Substitutions in a minibinder against a bacterial MmcQ/YjbR family protein

A loop histidine stands out at the binding site on this bacterial MmcQ/YjbR family DNA-binding protein, among hydrophobic side chains and many basic ones. The binder is a four-helix protein of 64 residues.

Target sequence: MSLLTLEEIKATCLAKAGSSAGYPFGEGTLVFKVLDRMFALISEDENPLRLNLKCDPEDAQALRAQYPAIIPGYHMNKRHWNSLLLDGSLPEKLVHELIDHSYQLVVAKMSQAQQRKLRAVDRGS

Starting binder: SALKLYQSVLKLAEKSDDPKEVMEMIAKAFKAAKSDKKLVEGLKTKAQMWAEDDELEELFAELQ

Co-folded model of the target and the binder:
Amino acid sequence: MSLLTLEEIKATCLAKAGSSAGYPFGEGTLVFKVLDRMFALISEDENPLRLNLKCDPEDAQALRAQYPAIIPGYHMNKRHWNSLLLDGSLPEKLVHELIDHSYQLVVAKMSQAQQRKLRAVDRGS
Amino acid sequence: SALKLYQSVLKLAEKSDDPKEVMEMIAKAFKAAKSDKKLVEGLKTKAQMWAEDDELEELFAELQ
């Protein structure tokens, strides 16, 4: 088991094309967006860190049944969001895959114009 | 006031499990906030936390 750090999560999220981070509610809650759509939220002042990710509803239920550290989204739509407690019990590879899953779900719901914009940003870097 | 409605959204989001209830309050707060950039940013983020996908796109289209 491995313990992911805040800096590792930030680096993973910010490596995604078109991503940015901000504090729309002030200190303590870091939000990651692709263009202007949120795909990840970290409660920085929590111990363990709490990482909130969008997930396919059926996959979310399966993950919650398998991993005690994956719970229904805290103060969020519990059908679409999971909270990951980064306490060292979750495989590091799984956490990275779930971050990518959240990002891809958000991108998939964007218009074709927005998706073309993301492809342009990626090529231009 | 817009700030009072925004603060009501924050309180409701902490205790509610009903996305419809939260989104109704967010819609009210958006109407009052209009061009207040900070309030609009926070409300957009709360909408993303609570909305179903089709609600979210509809709301974002209205804000353009």

All structures and binding effects described here are computed, and none is measured. Each mutant is compared with the template, the best design so far, and its substitutions are kept only if it replaces that template.

1. Y6W and E52I alter the binder's Tyr6, which grazes target Pro24 and Phe25, and its loop residue Glu52, which hydrogen-bonds to target Asn77 and His80 and pairs with Arg79. Predicted binding is greatly reduced. Trp6 rests against Phe25, but Ile52 makes none of the polar bonds, probably a costly loss beside this basic loop.

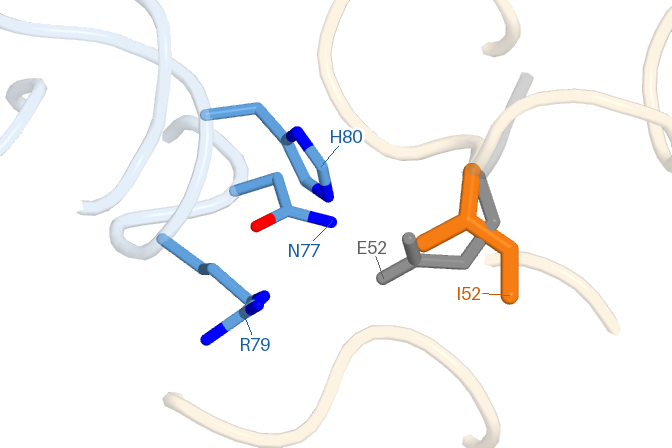
E52I beside target Asn77, Arg79 and His80, with the old side chain gray, the new one orange and target residues blue. Dashes in these pictures mark polar contacts in a single prediction; only those that persist from model to model count as bonds in the text.

2. A13S and E14K lie in helix 1, where Ala13 brushes target His75 and Glu14 holds it. T45V replaces a helix 3 threonine against target Pro24, Phe25 and Val31, and E62A a glutamate without steady contact. The mutant comes out ahead in the prediction and becomes the template. Lys14 keeps the hold on His75, while Val45 contacts Met38 in place of Val31. Valine plausibly suits this hydrophobic patch, though no substitution is tested alone.

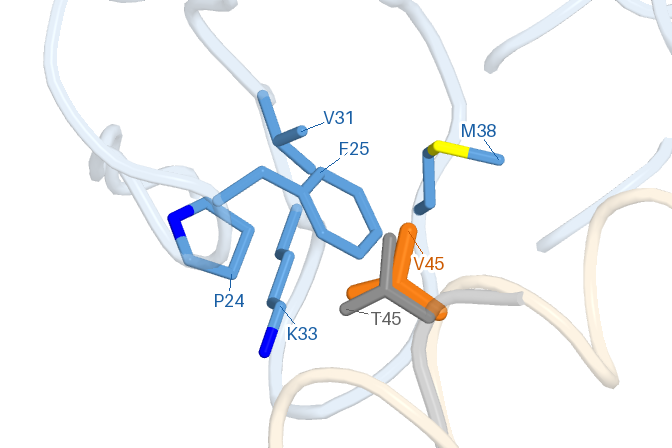
T45V among target Pro24, Phe25, Val31, Lys33 and Met38.

3. E41L removes a helix 3 glutamate that lies against target Pro24 and pairs with Lys33, while A51Q enlarges a loop alanine near target Asn77. The mutant scores below the template. Leu41 of the binder keeps the Pro24 contact without the salt bridge, and a new backbone hydrogen bond from Gln51 to Asn77 apparently does not compensate.

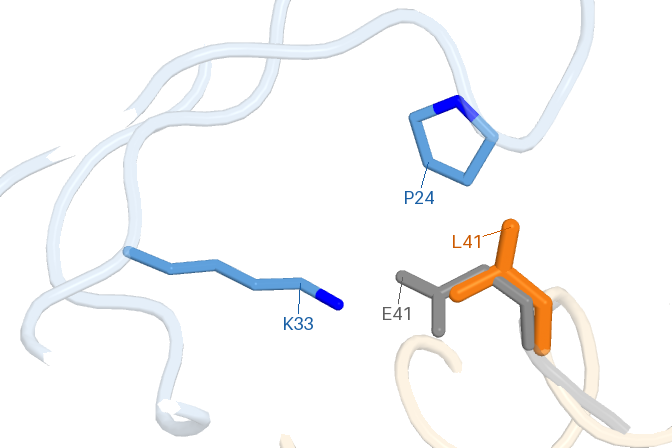
E41L next to target Pro24 and Lys33.

4. S13A and D36P change binder positions with little or no target contact. They accompany W50F, at a helix 3 tryptophan lying along target His75, Met76 and Asn77, and D53G, at a helix 4 aspartate paired with target Lys54 and Lys109. The mutant is far inferior by the score, and no reliable complex emerges. Loss of the indole NH and the acidic side chain may contribute, as may backbone effects of proline and glycine.

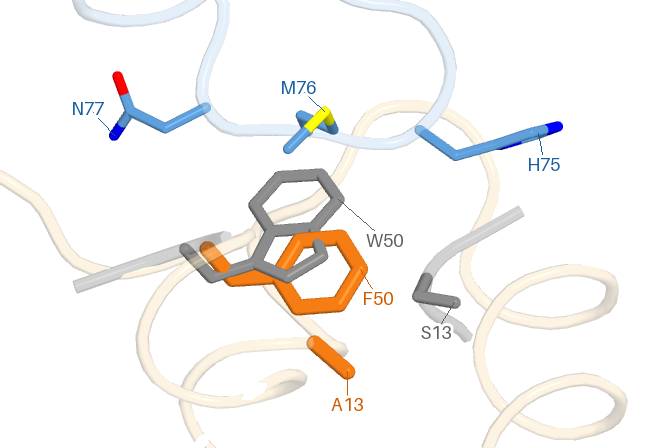
W50F and S13A near target His75, Met76 and Asn77.

5. W50Y replaces the same tryptophan, which also hydrogen-bonds to the backbone of target His75, and A51V its neighbor near target Asn77. The mutant falls far behind in the prediction. Tyr50 retains the His75 interactions but loses Met76 and Asn77, and Val51 has no steady partner. A single ring seems too small to span this loop.

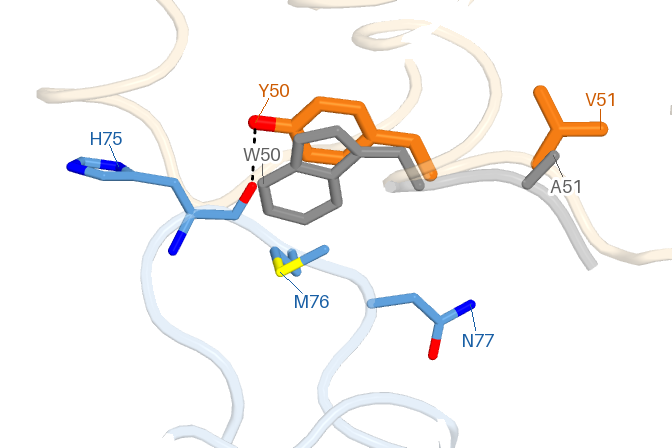
W50Y and A51V along target His75, Met76 and Asn77.

6. S13L and K14T change the helix 1 pair facing target His75, which Ser13 only grazes and Lys14 holds by side-chain contact and a backbone hydrogen bond. Predicted binding is reduced. The hydrogen bond shifts to Leu13, and Thr14 scarcely reaches the histidine. The longer side chain at 14 probably covers the ring better.

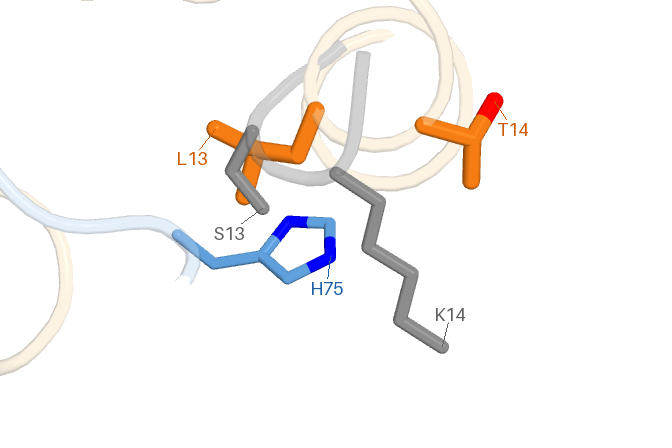
K14T and S13L beside target His75.

7. L10I alters a helix 1 leucine against target Phe25. M49Y alters a helix 3 methionine that contacts target Phe25, Met38 and Met76 and shares a backbone hydrogen bond with Asn77. The mutant scores far below the template. Tyr49 keeps that bond and reaches target Leu41, but both positions lose Phe25. A rigid ring may fit this hydrophobic cluster less well than flexible methionine.

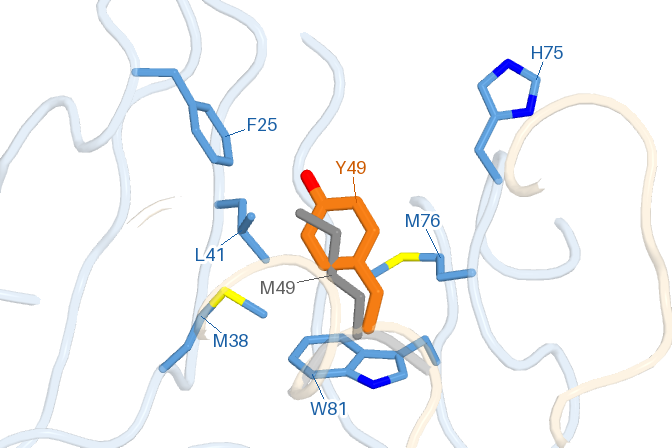
M49Y among target Phe25, Met38, Leu41, Met76 and Trp81.

8. D17W, P19Y, G42W and Q48W introduce large aromatic residues. In the template, Asp17 pairs with target Lys78, Pro19 rests on Asn77, Gly42 skims Phe25, and Gln48 lies against Arg37 and Met38. Predicted binding is sharply reduced, and the binder has no dependable placement. Crowding is a plausible cause, but it cannot be assigned to one position.

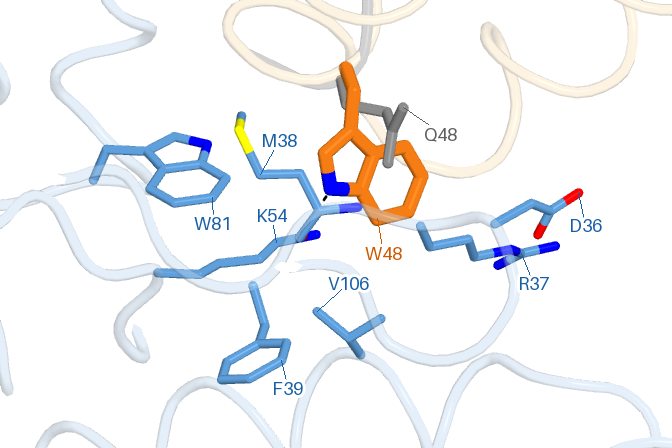
Q48W with target Asp36, Arg37, Met38, Lys54 and Trp81.

9. K14Y and E41Q alter the binder's contacts with target His75 and with Pro24 and Lys33. Q48F removes a glutamine hydrogen-bonded to the backbone of target Met38, and M49W replaces the adjacent methionine in the hydrophobic cluster. The mutant comes out far behind in the prediction, again without a trustworthy complex. Phenylalanine cannot make the glutamine's side-chain bond, and neighboring rings may overfill the site.

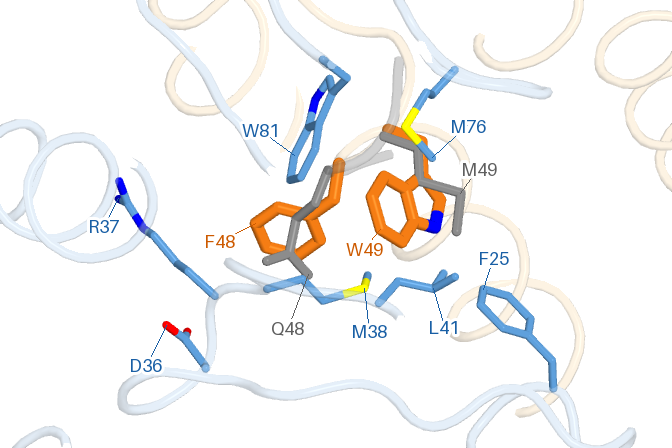
M49W and Q48F near target Phe25, Arg37, Met38, Met76 and Trp81.

10. L10V and K46I replace binder residues that both lean on target Phe25, while S13M and L56Y replace ones that only brush target His75 and Arg37, respectively. The mutant is inferior by the score. Ile46 keeps its contact, and Met13 and Tyr56 add nothing firm. Val10 loses Phe25, as Ile10 did, suggesting that β-branched residues reach it poorly from here.

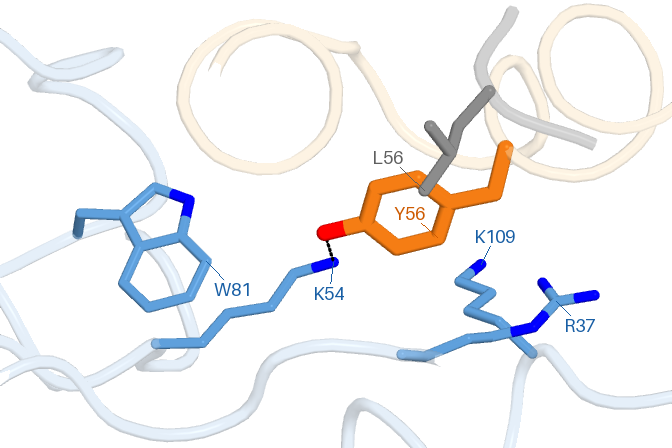
L56Y near target Arg37, Lys54, Trp81 and Lys109.

11. D53W and E57D change two acids in helix 4: Asp53 pairs with target Lys54 and Lys109, and Glu57 with Arg37. Predicted binding is reduced. Asp57 preserves its salt bridge, whereas Trp53 lies against both lysines without pairing with them. Lost charge complementarity is the likelier explanation.

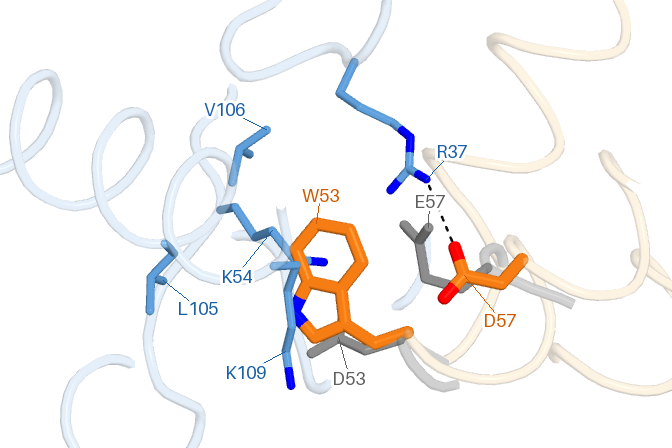
D53W and E57D facing target Arg37, Lys54 and Lys109.

12. S13T modifies the serine at the edge of target His75, and W50M replaces the tryptophan spanning target His75 to Asn77. The mutant scores well below the template, by a large margin. Thr13 gains a backbone hydrogen bond to His75, and Met50 still contacts Met76 and bonds to Asn77 through its backbone. However, neither Met50 nor Lys14 lies against His75, suggesting that the indole helps enclose the histidine.

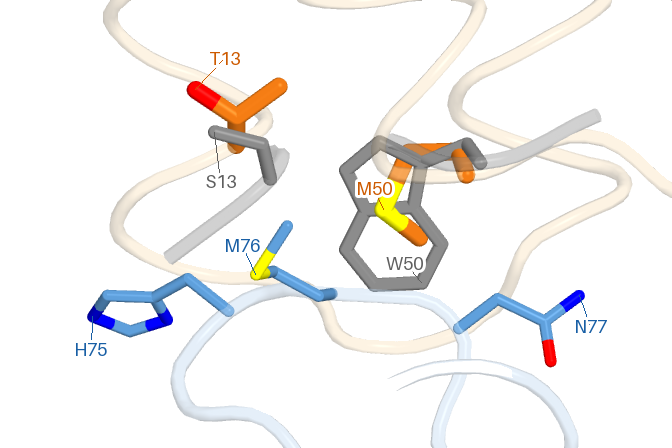
W50M and S13T by target His75, Met76 and Asn77.

13. V45T and M49E put polar groups where the binder meets target Pro24, Phe25, Met38 and Met76. L56I changes a leucine that grazes target Arg37, and A62E restores a glutamate away from the interface. The mutant is far inferior by the score. Thr45 hydrogen-bonds to Lys33 and Glu49 keeps the methionine's neighbors, but salt bridges to target Arg79 and Lys54 disappear. Burying a carboxylate among hydrophobic residues is probably expensive.

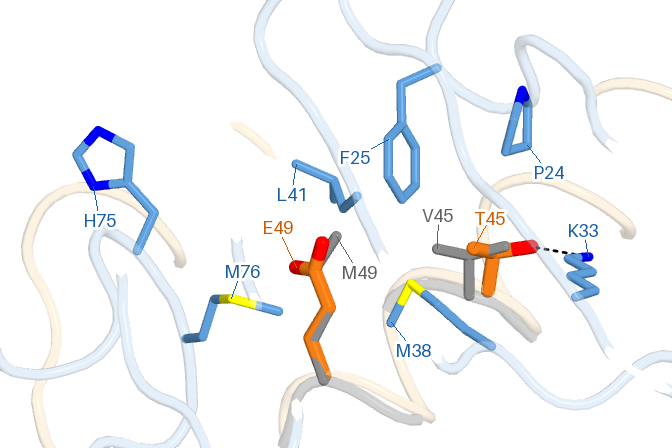
M49E and V45T with target Pro24, Phe25, Lys33, Met38 and Met76.

14. V45L enlarges the valine against target Pro24, Phe25 and Met38, and Q48E charges the glutamine beside target Arg37 and Met38. The mutant comes out behind in the prediction. Both new residues keep their predecessors' partners, including the hydrogen bond to the Met38 backbone, so the contacts do not account for the decline.

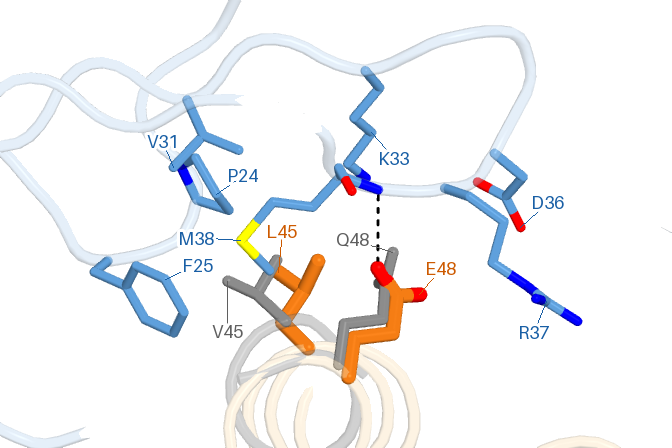
V45L and Q48E with target Pro24, Phe25, Arg37 and Met38.

15. A51G removes the methyl group of the loop alanine near target Asn77, and L56I reshapes the helix 4 leucine that skims target Arg37. Predicted binding is improved, and this mutant becomes the template. Neither new residue makes a firm contact. Elsewhere, binder Met49 exchanges target Phe25 for Leu41, and binder Lys44 pairs with target Asp36. Glycine may ease the turn after helix 3, but its share of the gain is unknown.

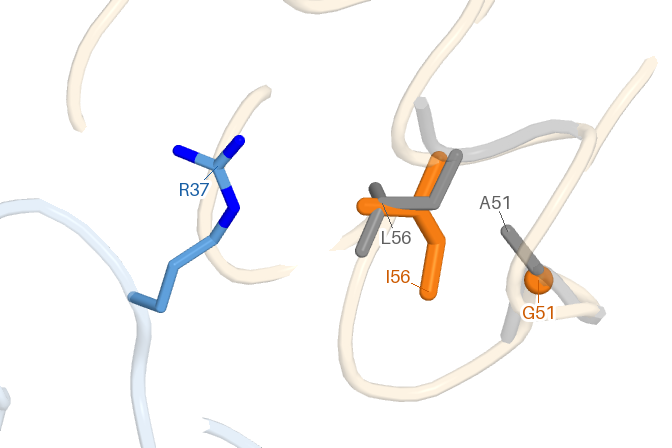
A51G and L56I, shown with target Arg37.

16. P19A and K46R alter binder residues resting on target Asn77 and Phe25. E52Q neutralizes the glutamate bonded to target Asn77 and His80, and F60A truncates a helix 4 phenylalanine against target Asp36 and Arg37. Predicted binding is greatly reduced. Arg46 keeps Phe25, but Ala19 and Gln52 retain only glancing contacts and Ala60 no steady one. The cost probably reflects loosening at several edges together.

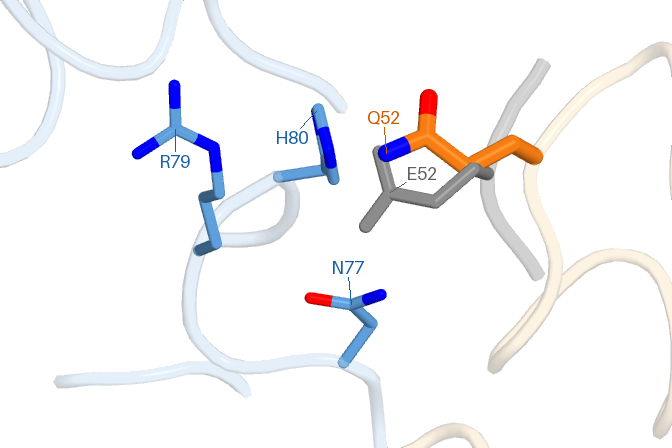
E52Q beside target Asn77, Arg79 and His80.

17. K14Y and W50T replace the binder residues that hold target His75. M49I changes the methionine against target Met38, Leu41 and Met76, and F60S the phenylalanine over target Asp36 and Arg37. The mutant scores far below the template. Tyr14 still meets His75 and Ile49 exchanges Leu41 for Trp81, but Thr50 keeps only its backbone bond to Asn77 and Ser60 disengages. Binder Gln48 also loses its side-chain packing, so the smaller residues appear to leave the site underfilled.

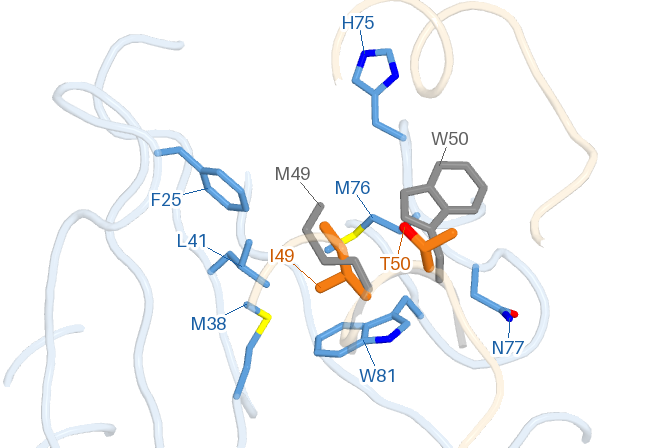
M49I and W50T with target Met38, Leu41, His75, Met76, Asn77 and Trp81.

18. F30L changes a helix 2 phenylalanine with no steady target contact, and K44M removes the helix 3 lysine paired with target Asp36. The mutant is superior by the score and becomes the template. Neither Leu30 nor Met44 holds the target, so the salt bridge appears dispensable. The interface does not explain the gain, which may arise within the binder's own fold.

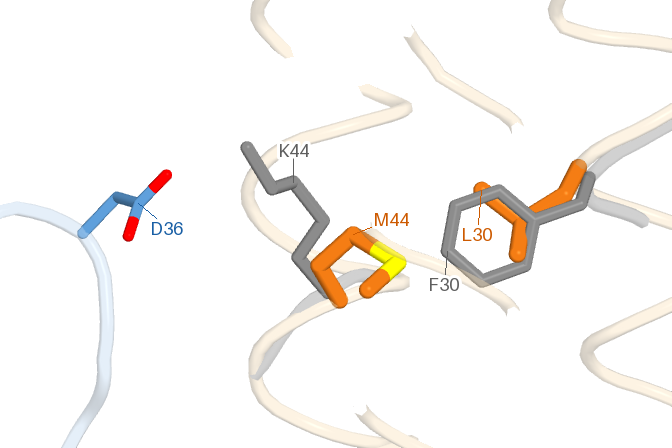
K44M and F30L, shown with target Asp36.

19. L10I and K46M change two binder residues against target Phe25. E41D shortens the glutamate at target Pro24 and Lys33, and E52Q neutralizes the one bonded to target Arg79 and His80. The mutant comes out behind in the prediction. Met46 keeps Phe25 while Ile10 loses it, and Asp41 keeps Lys33 but not Pro24. Gln52 again loses its polar bonds, suggesting that they depend on the charge.

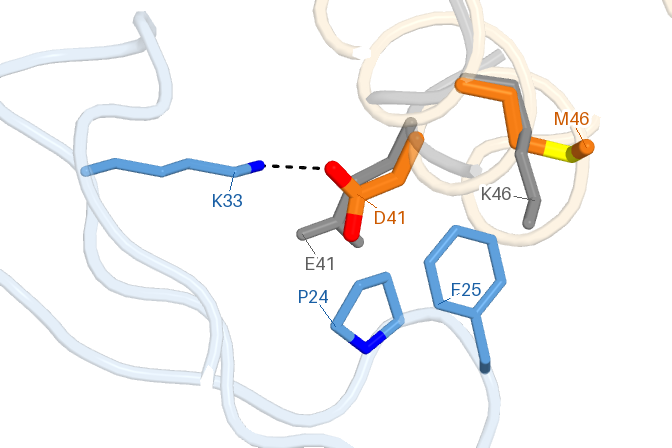
E41D and K46M near target Pro24, Phe25 and Lys33.

The best design is mutant 18, which carries A13S, E14K, F30L, K44M, T45V, A51G, L56I and E62A. It scores far above the starting binder, and its interface is predicted with confidence.

Final binder: SALKLYQSVLKLSKKSDDPKEVMEMIAKALKAAKSDKKLVEGLMVKAQMWGEDDEIEELFAALQ

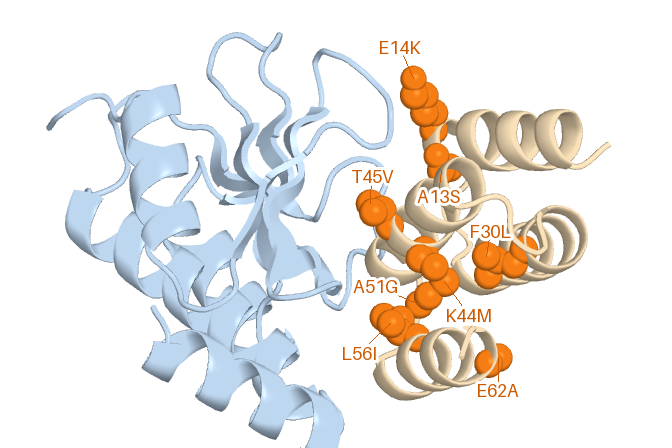
The final complex, with the target pale blue, the binder pale orange and side chains that differ from the start as orange spheres.

The predictions favor a binder that keeps the end of helix 3 intact, although grouped substitutions make each positional preference an inference. Trp50 spans target His75, Met76 and Asn77 and hydrogen-bonds to the His75 backbone. Flexible, hydrophobic Met49 fits against target Met38, Leu41 and Met76, and neutral Gln48 bonds to the Met38 backbone. Every mutant that replaces Trp50 or Met49 falls far behind in the prediction.

Around this core, the favored design places Val45 and Leu10 against target Phe25, with the aliphatic stem of Lys46 alongside. A long side chain at 14 covers target His75, Pro19 rests on Asn77, and Phe60 covers Asp36 and Arg37. The basic rim is best met by acids: binder Glu41 for target Lys33, Glu52 for Arg79 and His80, Asp53 for Lys54, and Glu57 for Arg37. Glycine at 51 is compatible with the turn, and a salt bridge to target Asp36 seems unnecessary.

The predictions argue against aromatic or charged residues at binder positions 48 and 49, smaller residues at 50 or 60, β-branching at 10, and removal of the acids at 41, 52 and 53.